# Substitutions in a minibinder against a DUF1330 domain-containing protein

The target was a DUF1330 domain-containing protein from Pseudomonadota.

Target sequence: MRPFGYRCRRVAEIDCIPEREEDWMTAYIVVAARVDKRTEGFIEYSKRAGELTSRCGGEYIVRGPAETVLEGEMWGQRPCVISRWPSLEAAKAFWNCEEYQEVLKPLRADTGLYDVGLFEGT

Starting binder: MSKKELEELAENIYQGYFSKGQDPTAEELKEAIEYAEENYLDSEDPELAKKNIRIAKKYLKEKQ

Predicted structure:
């Protein structure tokens, strides 16, 4: 029995449903950011990273500071960015592609602190 | 604040790169919020900017 996820098995159907269990799980890239310098490079990075995210099938679902800091200190110091992805594979392709790693990520070098994790949805 | 600093803080607010721990004075934050409210329709994502301005206003109240 396969778990939840996309399914494209109807006649004349959309064909977005993956065949494997891991292909049924959404994935999330979660960033705790701290932008210390808004350089020209950072501005270009922010714009182009959003464009690349969309092209690779991702969608920003959280972007900003914590509305409320419920516990601890980190979220009072760090805005959050969360992008949602149709699969781990899609999120990894985005992160590991040449454009992101060799062009975009260097644009934000030395502009702040960025802790980034890739998570699988439940 | 200088005009450049004001514009930079407002842009951080729009884009969501403002946090509670940043240390403008309450007066500086108030000025940046006023600027942001007047200009956010010209930002890249006015819906995001509007939400982040609301959060910045909440933080301003907490500074006062």
């Amino acid at each position: 029995m396969r778990p939840f996820g996309y399914r494209c098995r109807r006649v004349a159907e959309i064909d977005c449903i993956p065949e494997r269990e891991e292909d049924w799980m959404t994935a999330y890239i979660v960033v705790a950011a701290r932008v210390d310098k808004r350089t020209e490079g950072f501005i270009e990075y922010s714009k182009r990273a959003g464009e690349l995210t969309s092209r690779c099938g991702g969608e920003y679902i959280v972007r900003g500071p914590a509305e409320t800091v419920l516990e601890g200190e980190m979220w009072g110091q760090r805005p959050c960015v969360i992008s949602r992805w149709p699969s781990l594979e899609a999120a990894k392709a985005f992160w590991n592609c040449e454009e992101y790693q060799e062009v975009l990520k260097p644009l934000r070098a030395d502009t702040g602190l960025y802790d980034v994790g890739l998570f699988e949805g439940t | 604040m200088s005009k450049k600093e004001l514009e930079e803080l407002a842009e951080n607010i729009y884009q969501g790169y403002f946090s509670k721990g940043q240390d403008p004075t309450a007066e500086e934050l108030k000025e940046a919020i006023e600027y942001a409210e007047e200009n956010y329709l010209d930002s890249e994502d006015p819906e995001l900017a509007k939400k982040n301005i609301r959060i910045a206003k909440k933080y301003l109240k907490e500074k006062q």

All structures and effects on binding described here are computed estimates, not measurements.

## The binder's first loop and helices 1 and 3

The first step, Y17F/S19L/K58R/Y59K, was predicted to be very harmful and was discarded. Originally, binder loop residues Tyr17 and Ser19 lay against target Val35/Phe42 and Gln77/Pro79, respectively, while Lys58 and Tyr59 in binder helix 3 hydrogen-bonded to target Ala66–Thr68. The variant could not be placed reliably on the target, and no single substitution could be blamed.

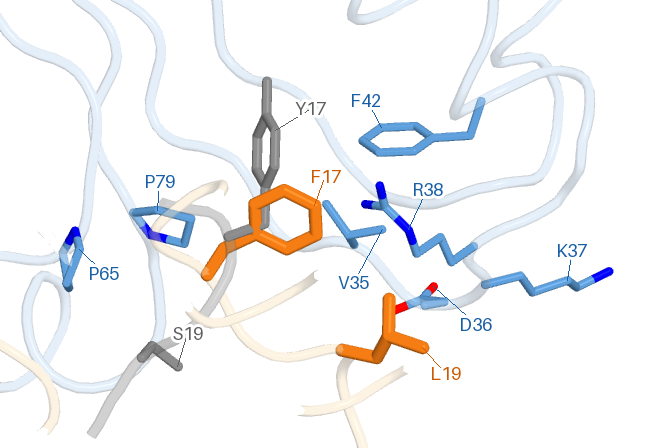
Y17F/S19L, with old side chains in gray, new ones in orange and target residues, including Val35, Phe42 and Pro79, in blue. Throughout, dashed lines are the polar contacts of just the one model drawn; the description keeps to bonds found in a majority of the models.

L9F, in helix 1, ranked better than the start and became the running best. Neither side chain touched the target consistently, and binder Gln15 lost a hydrogen bond to target Arg63, so the contacts did not explain the gain.

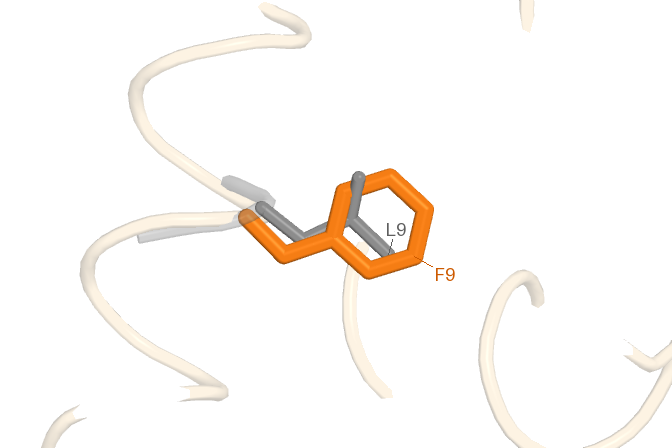
L9F, with no target residue near enough to be drawn.

N12F improved predicted binding and was kept. Binder Asn12 had only grazed target Arg38, whereas phenylalanine reached from helix 1 to target Val35, Arg38, Phe42 and Ile43. Covering this largely hydrophobic patch probably outweighed the loss of a salt bridge between binder Glu11 and target Arg38.

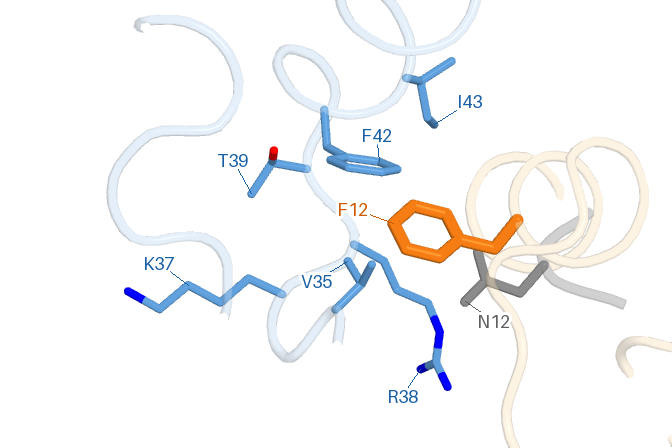
N12F beside target Val35, Arg38, Phe42 and Ile43.

E8N/K20P/P24Y/K58R was predicted to stabilize the complex, and all four substitutions were carried forward. Binder Asn8 removed a negative charge near target Glu40 and hydrogen-bonded to the backbone of target Arg38. In the loop, binder Pro20 met target Pro65, Gly76 and Gln77, where lysine had met only Gly76. Binder Tyr24, like the proline before it, made no lasting contact. Binder Arg58 kept the hydrogen bond to the backbone of target Glu67 but lost lysine's salt bridge to it and the bond to target Thr68. The step did not separate these contributions.

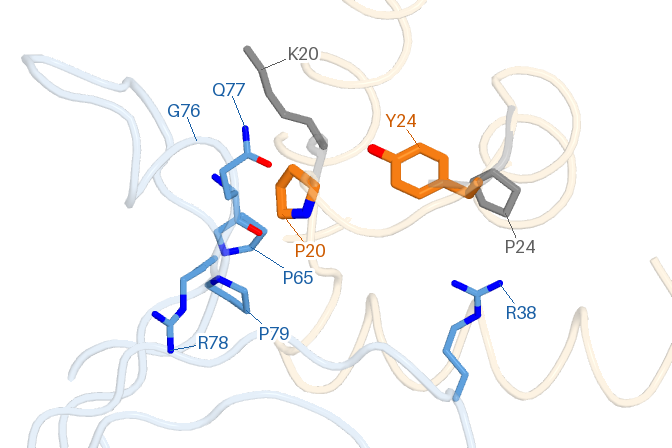
K20P/P24Y with target Arg38, Pro65, Gly76 and Gln77.

## Around target Arg38, Pro65 and Gln77

P20Y ranked worse than the running best and was dropped. Binder Tyr20 formed a main-chain hydrogen bond with target Gly76 but gave up proline's packing, and binder Ser19 switched its hydrogen bond from target Val35 to Gln77. Proline's rigid ring may have held the loop in a better-fitting shape.

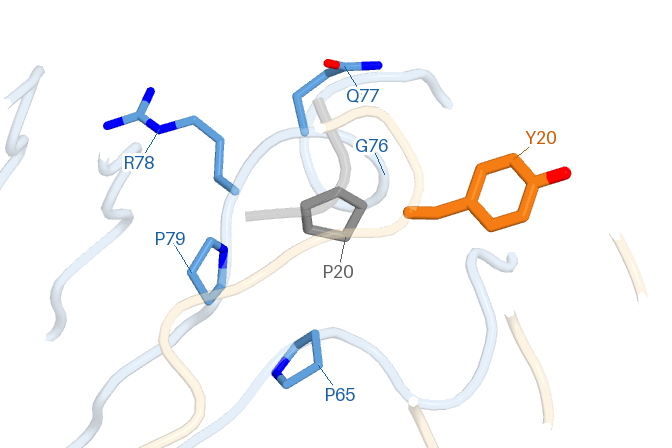
P20Y near target Pro65, Gly76 and Gln77.

Q22Y left predicted binding essentially unchanged and was not adopted. In the binder loop, Gln22 had hydrogen-bonded to target Arg38 and the backbone of Val35 and Asp36. Tyrosine instead rested against target Arg34, Asp36 and Gln77, apparently trading polar bonds for packing of similar value.

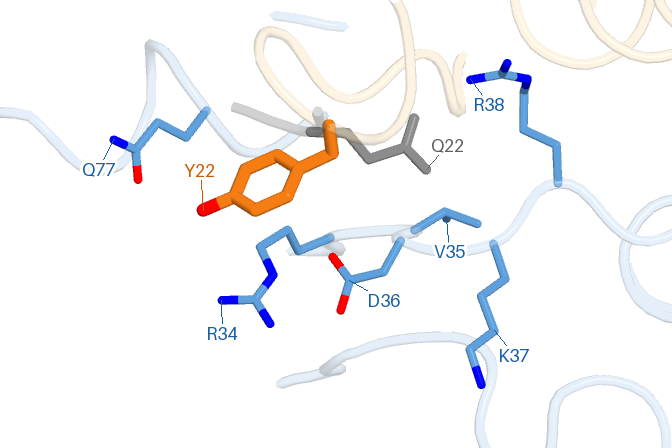
Q22Y with target Arg34, Asp36, Arg38 and Gln77.

The predicted effect of F18H was negative, so the binder loop kept Phe18. Its ring had lain against target Pro65, while the smaller, more polar histidine only brushed target Pro65 and Pro79. Neighboring binder residues Gln15, Pro20 and Gly21 also lost contacts.

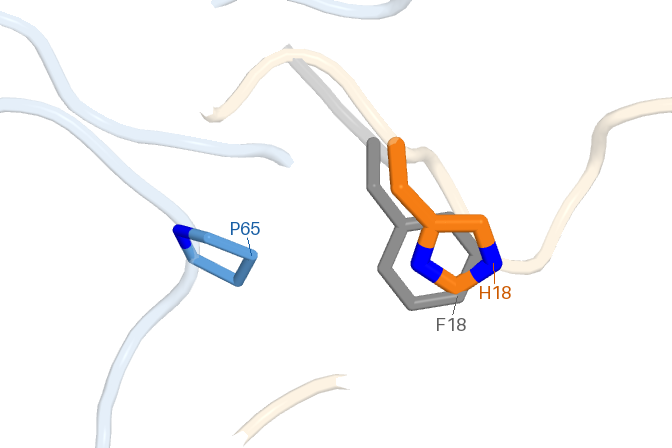
F18H beside target Pro65.

Reverting position 9 with F9L reduced predicted binding, and Phe9 stayed. In this background both side chains touched target Arg38, but with leucine, binder Gln22 lost its hydrogen bonds to target Asp36 and Arg38. The aromatic ring may have supported this region better, although its earlier benefit had come without steady contact.

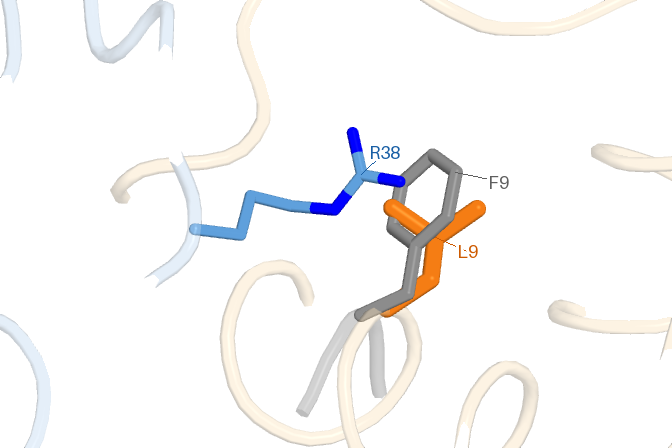
F9L next to target Arg38.

F18Y was predicted to be harmful and was rejected. Although it added only a hydroxyl, binder Tyr18 made just marginal contact with target Pro65 and Pro79, and hydrogen bonds from binder Gly21 and Gln22 to the target backbone disappeared. Together with the histidine result, this suggested that a polar ring fitted poorly here.

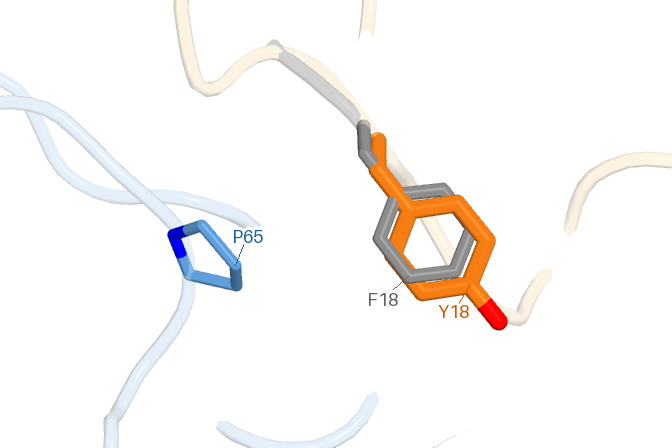
F18Y beside target Pro65.

## The target helix from Glu40 to Glu51 and nearby loops

K4E/F9R/F18L/E44K ranked far worse, leaving the running best in place. Binder Glu4 lost the salt bridge that lysine had made from helix 1 to target Glu40, binder Arg9 put a positive charge beside target Arg38, and binder Leu18 scarcely reached target Pro65. Binder loop residue Lys44 replaced a like-charge pairing with a salt bridge to target Glu51. That gain evidently did not offset the rest, though no one substitution was isolated as the cause.

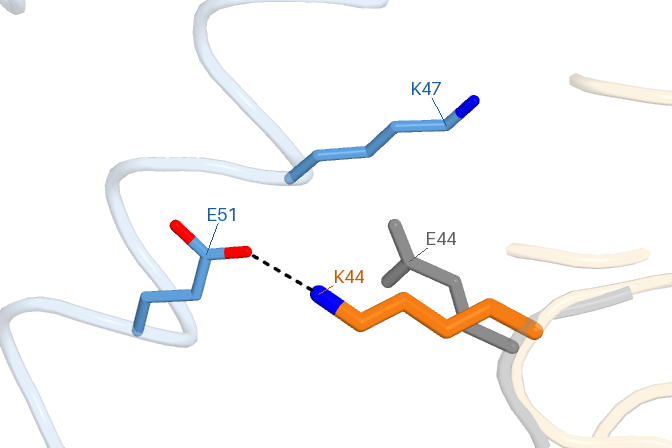
E44K with target Lys47 and Glu51.

K4R was predicted to be harmless but offered no gain and was not kept. Binder Arg4 preserved the salt bridge to target Glu40, suggesting that either positive side chain could serve.

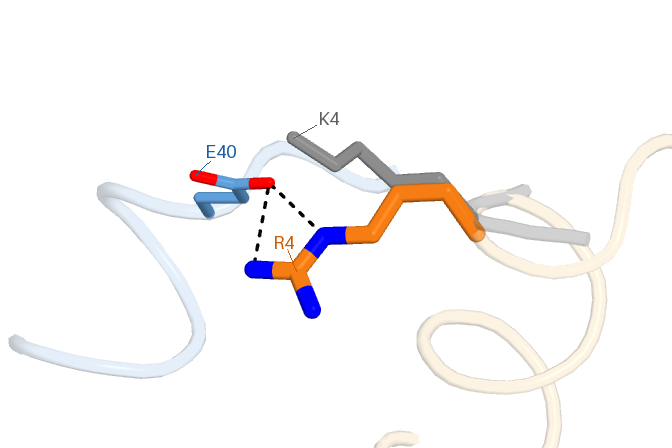
K4R near target Glu40.

D42K, in helix 2, ranked level with the running best and did not replace it. Neither side chain engaged the target steadily, which probably allowed the charge reversal. Binder Gln22 lost the same hydrogen bonds as with F9L, so their loss alone was unlikely to explain that earlier decline.

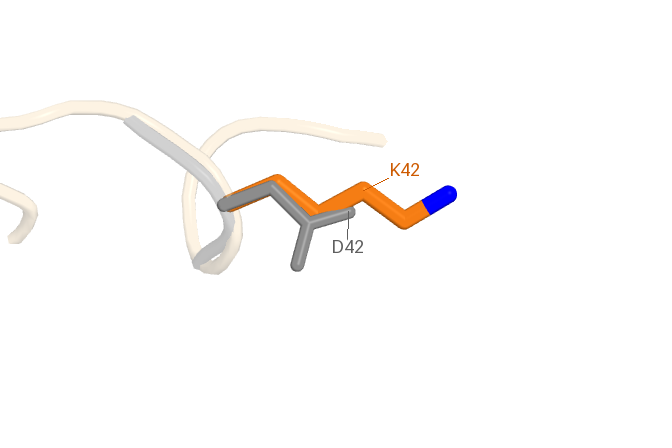
D42K, with no target residue within drawing range.

Predicted binding was also unchanged by Q22H, and glutamine was retained. Binder His22 touched and hydrogen-bonded to target Asp36 but gave up the bonds to target Val35 and Arg38, again indicating a tolerant position.

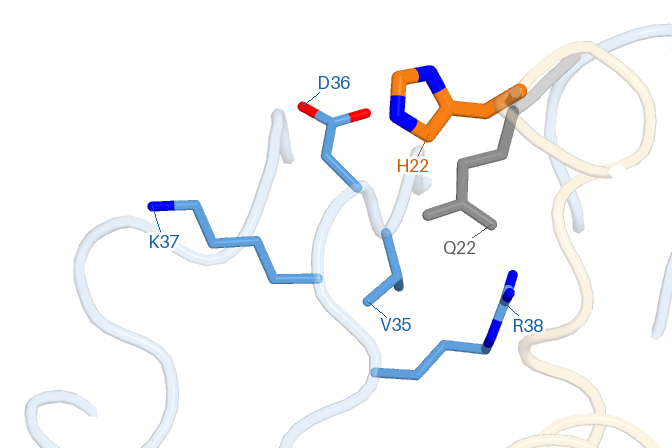
Q22H with target Val35, Asp36 and Arg38.

F18V had a neutral predicted effect and was not carried forward. Like histidine and tyrosine, binder Val18 made only glancing contact with target Pro65 and Pro79. Lost packing therefore could not by itself account for their poorer ranking, and nonpolar character may have mattered more than size.

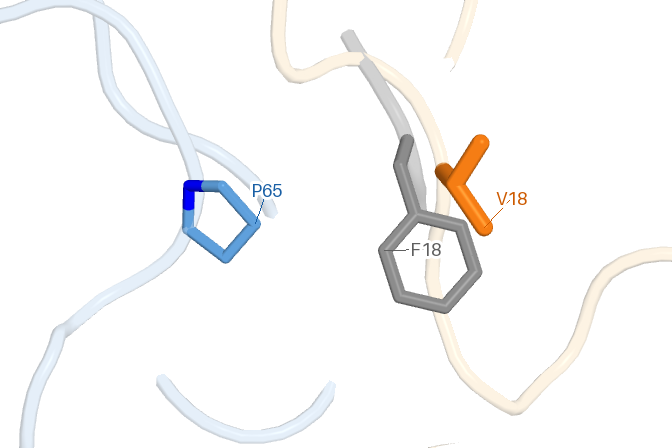
F18V beside target Pro65.

## Helix 3 against target Arg63–Glu67

I55R was predicted to destabilize the complex and was discarded. Binder Ile55 had sat against target Pro65 and Glu67. Arginine kept the former contact and formed a salt bridge with the latter, but binder Gln15, Pro20 and Gly21 lost contacts. The long, charged side chain may have fitted less well than compact isoleucine despite the ion pair.

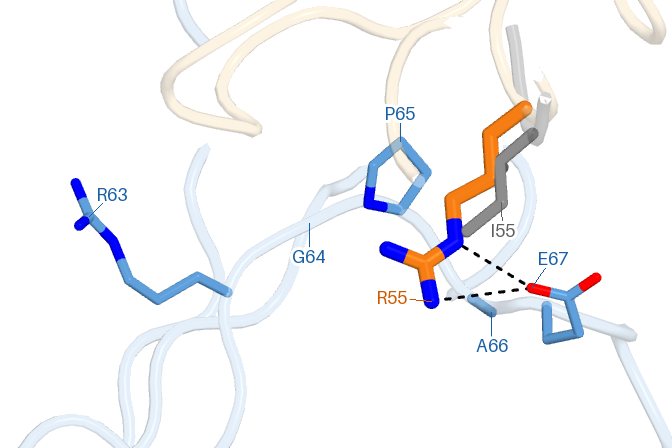
I55R with target Pro65, Ala66 and Glu67.

L48E sharply reduced predicted binding, so leucine stayed. Binder Leu48 had packed against target Arg63, whereas glutamate hardly reached it and formed no salt bridge. Binder Lys4, Glu11 and Pro20 lost contacts too. Arginine offers an aliphatic stem as well as a charge, and this one appeared to prefer a hydrophobic partner.

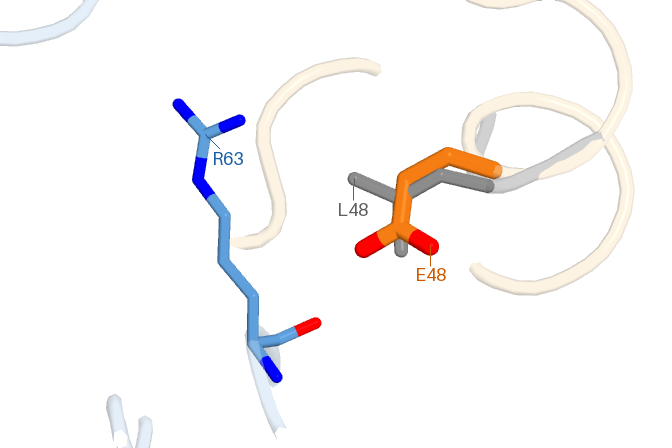
L48E beside target Arg63.

## The target patch around Val35, Phe42 and Ile43

F9R/F12K/Y17F/I55L ranked worse and was dropped. Binder Arg9 lost contact with target Arg38. Binder Lys12 touched target Val35 and bonded to its backbone but no longer covered target Arg38, Phe42 or Ile43. Binder Phe17 kept tyrosine's contacts except target Ser46, and binder Leu55 kept those of isoleucine. Losing the aromatic packing from helix 1 was a plausible cause, but was not tested apart from the other changes.

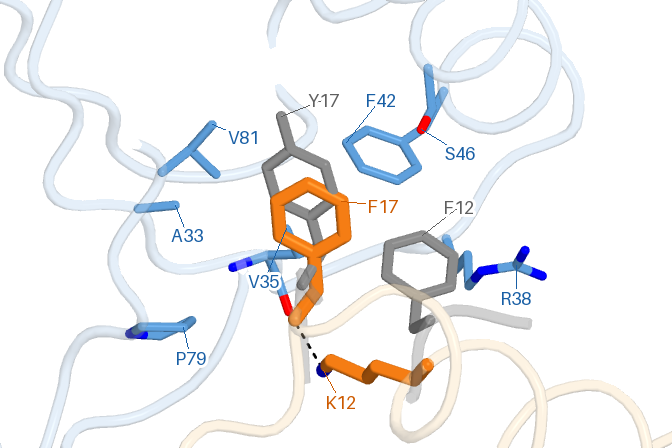
F12K/Y17F with target Val35, Arg38, Phe42 and Ser46.

The reversion N8E was predicted to be harmless, and the running best kept Asn8. Glutamate still touched target Ile43, but lost the hydrogen bond to target Arg38 and restored a like charge near target Glu40. E8N was thus probably not the main source of the gain from E8N/K20P/P24Y/K58R.

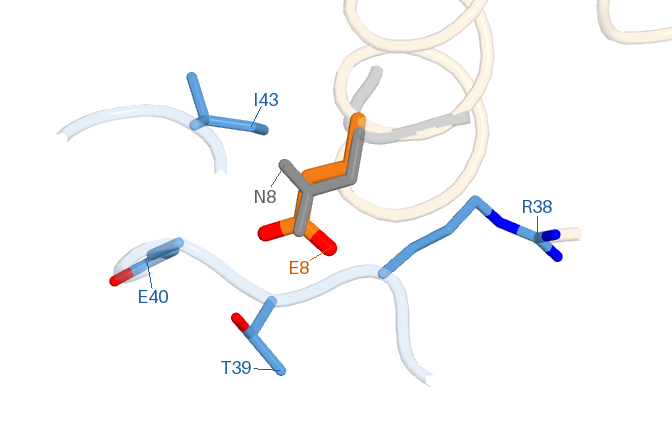
N8E near target Arg38, Glu40 and Ile43.

## The whole interface

The best design carried E8N/L9F/N12F/K20P/P24Y/K58R. It ranked far better than the start, and its interface was predicted with confidence.

Final binder: MSKKELENFAEFIYQGYFSPGQDYTAEELKEAIEYAEENYLDSEDPELAKKNIRIAKRYLKEKQ

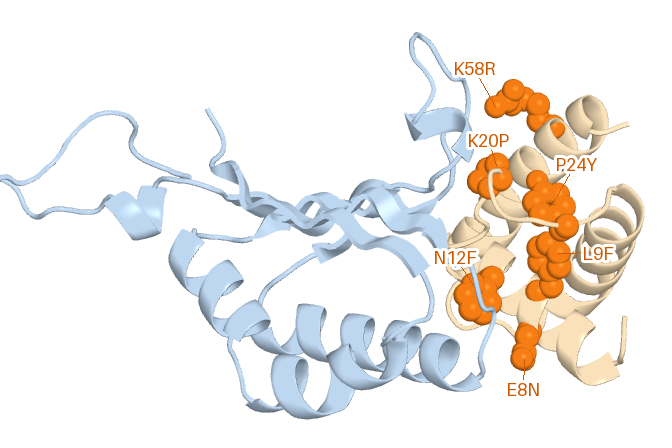
The final complex, with the target in pale blue, the binder in pale orange and side chains that differ from the start as orange spheres.

The predictions favored a binder that covers the target's Val35/Phe42/Ile43 patch with aromatic rings, here Phe12 and Tyr17, with Phe9 alongside at target Arg38. In the adjoining binder loop, they favored proline at position 20 and a nonpolar residue, phenylalanine or valine, at position 18. On helix 3, they favored hydrophobic Leu48 and Ile55 against target Arg63 and Pro65, while binder Asn52, Arg58 and Tyr59 hydrogen-bonded to the backbone of that target segment.

Binder position 4 accepted lysine or arginine opposite target Glu40, and positions 8, 22 and 42 tolerated the alternatives tried. The predictions argued against polar rings at position 18, tyrosine at 20 and leucine at 9. They also disfavored replacing hydrophobic interface residues with charged ones, especially at position 48, even where the target offered an opposite charge.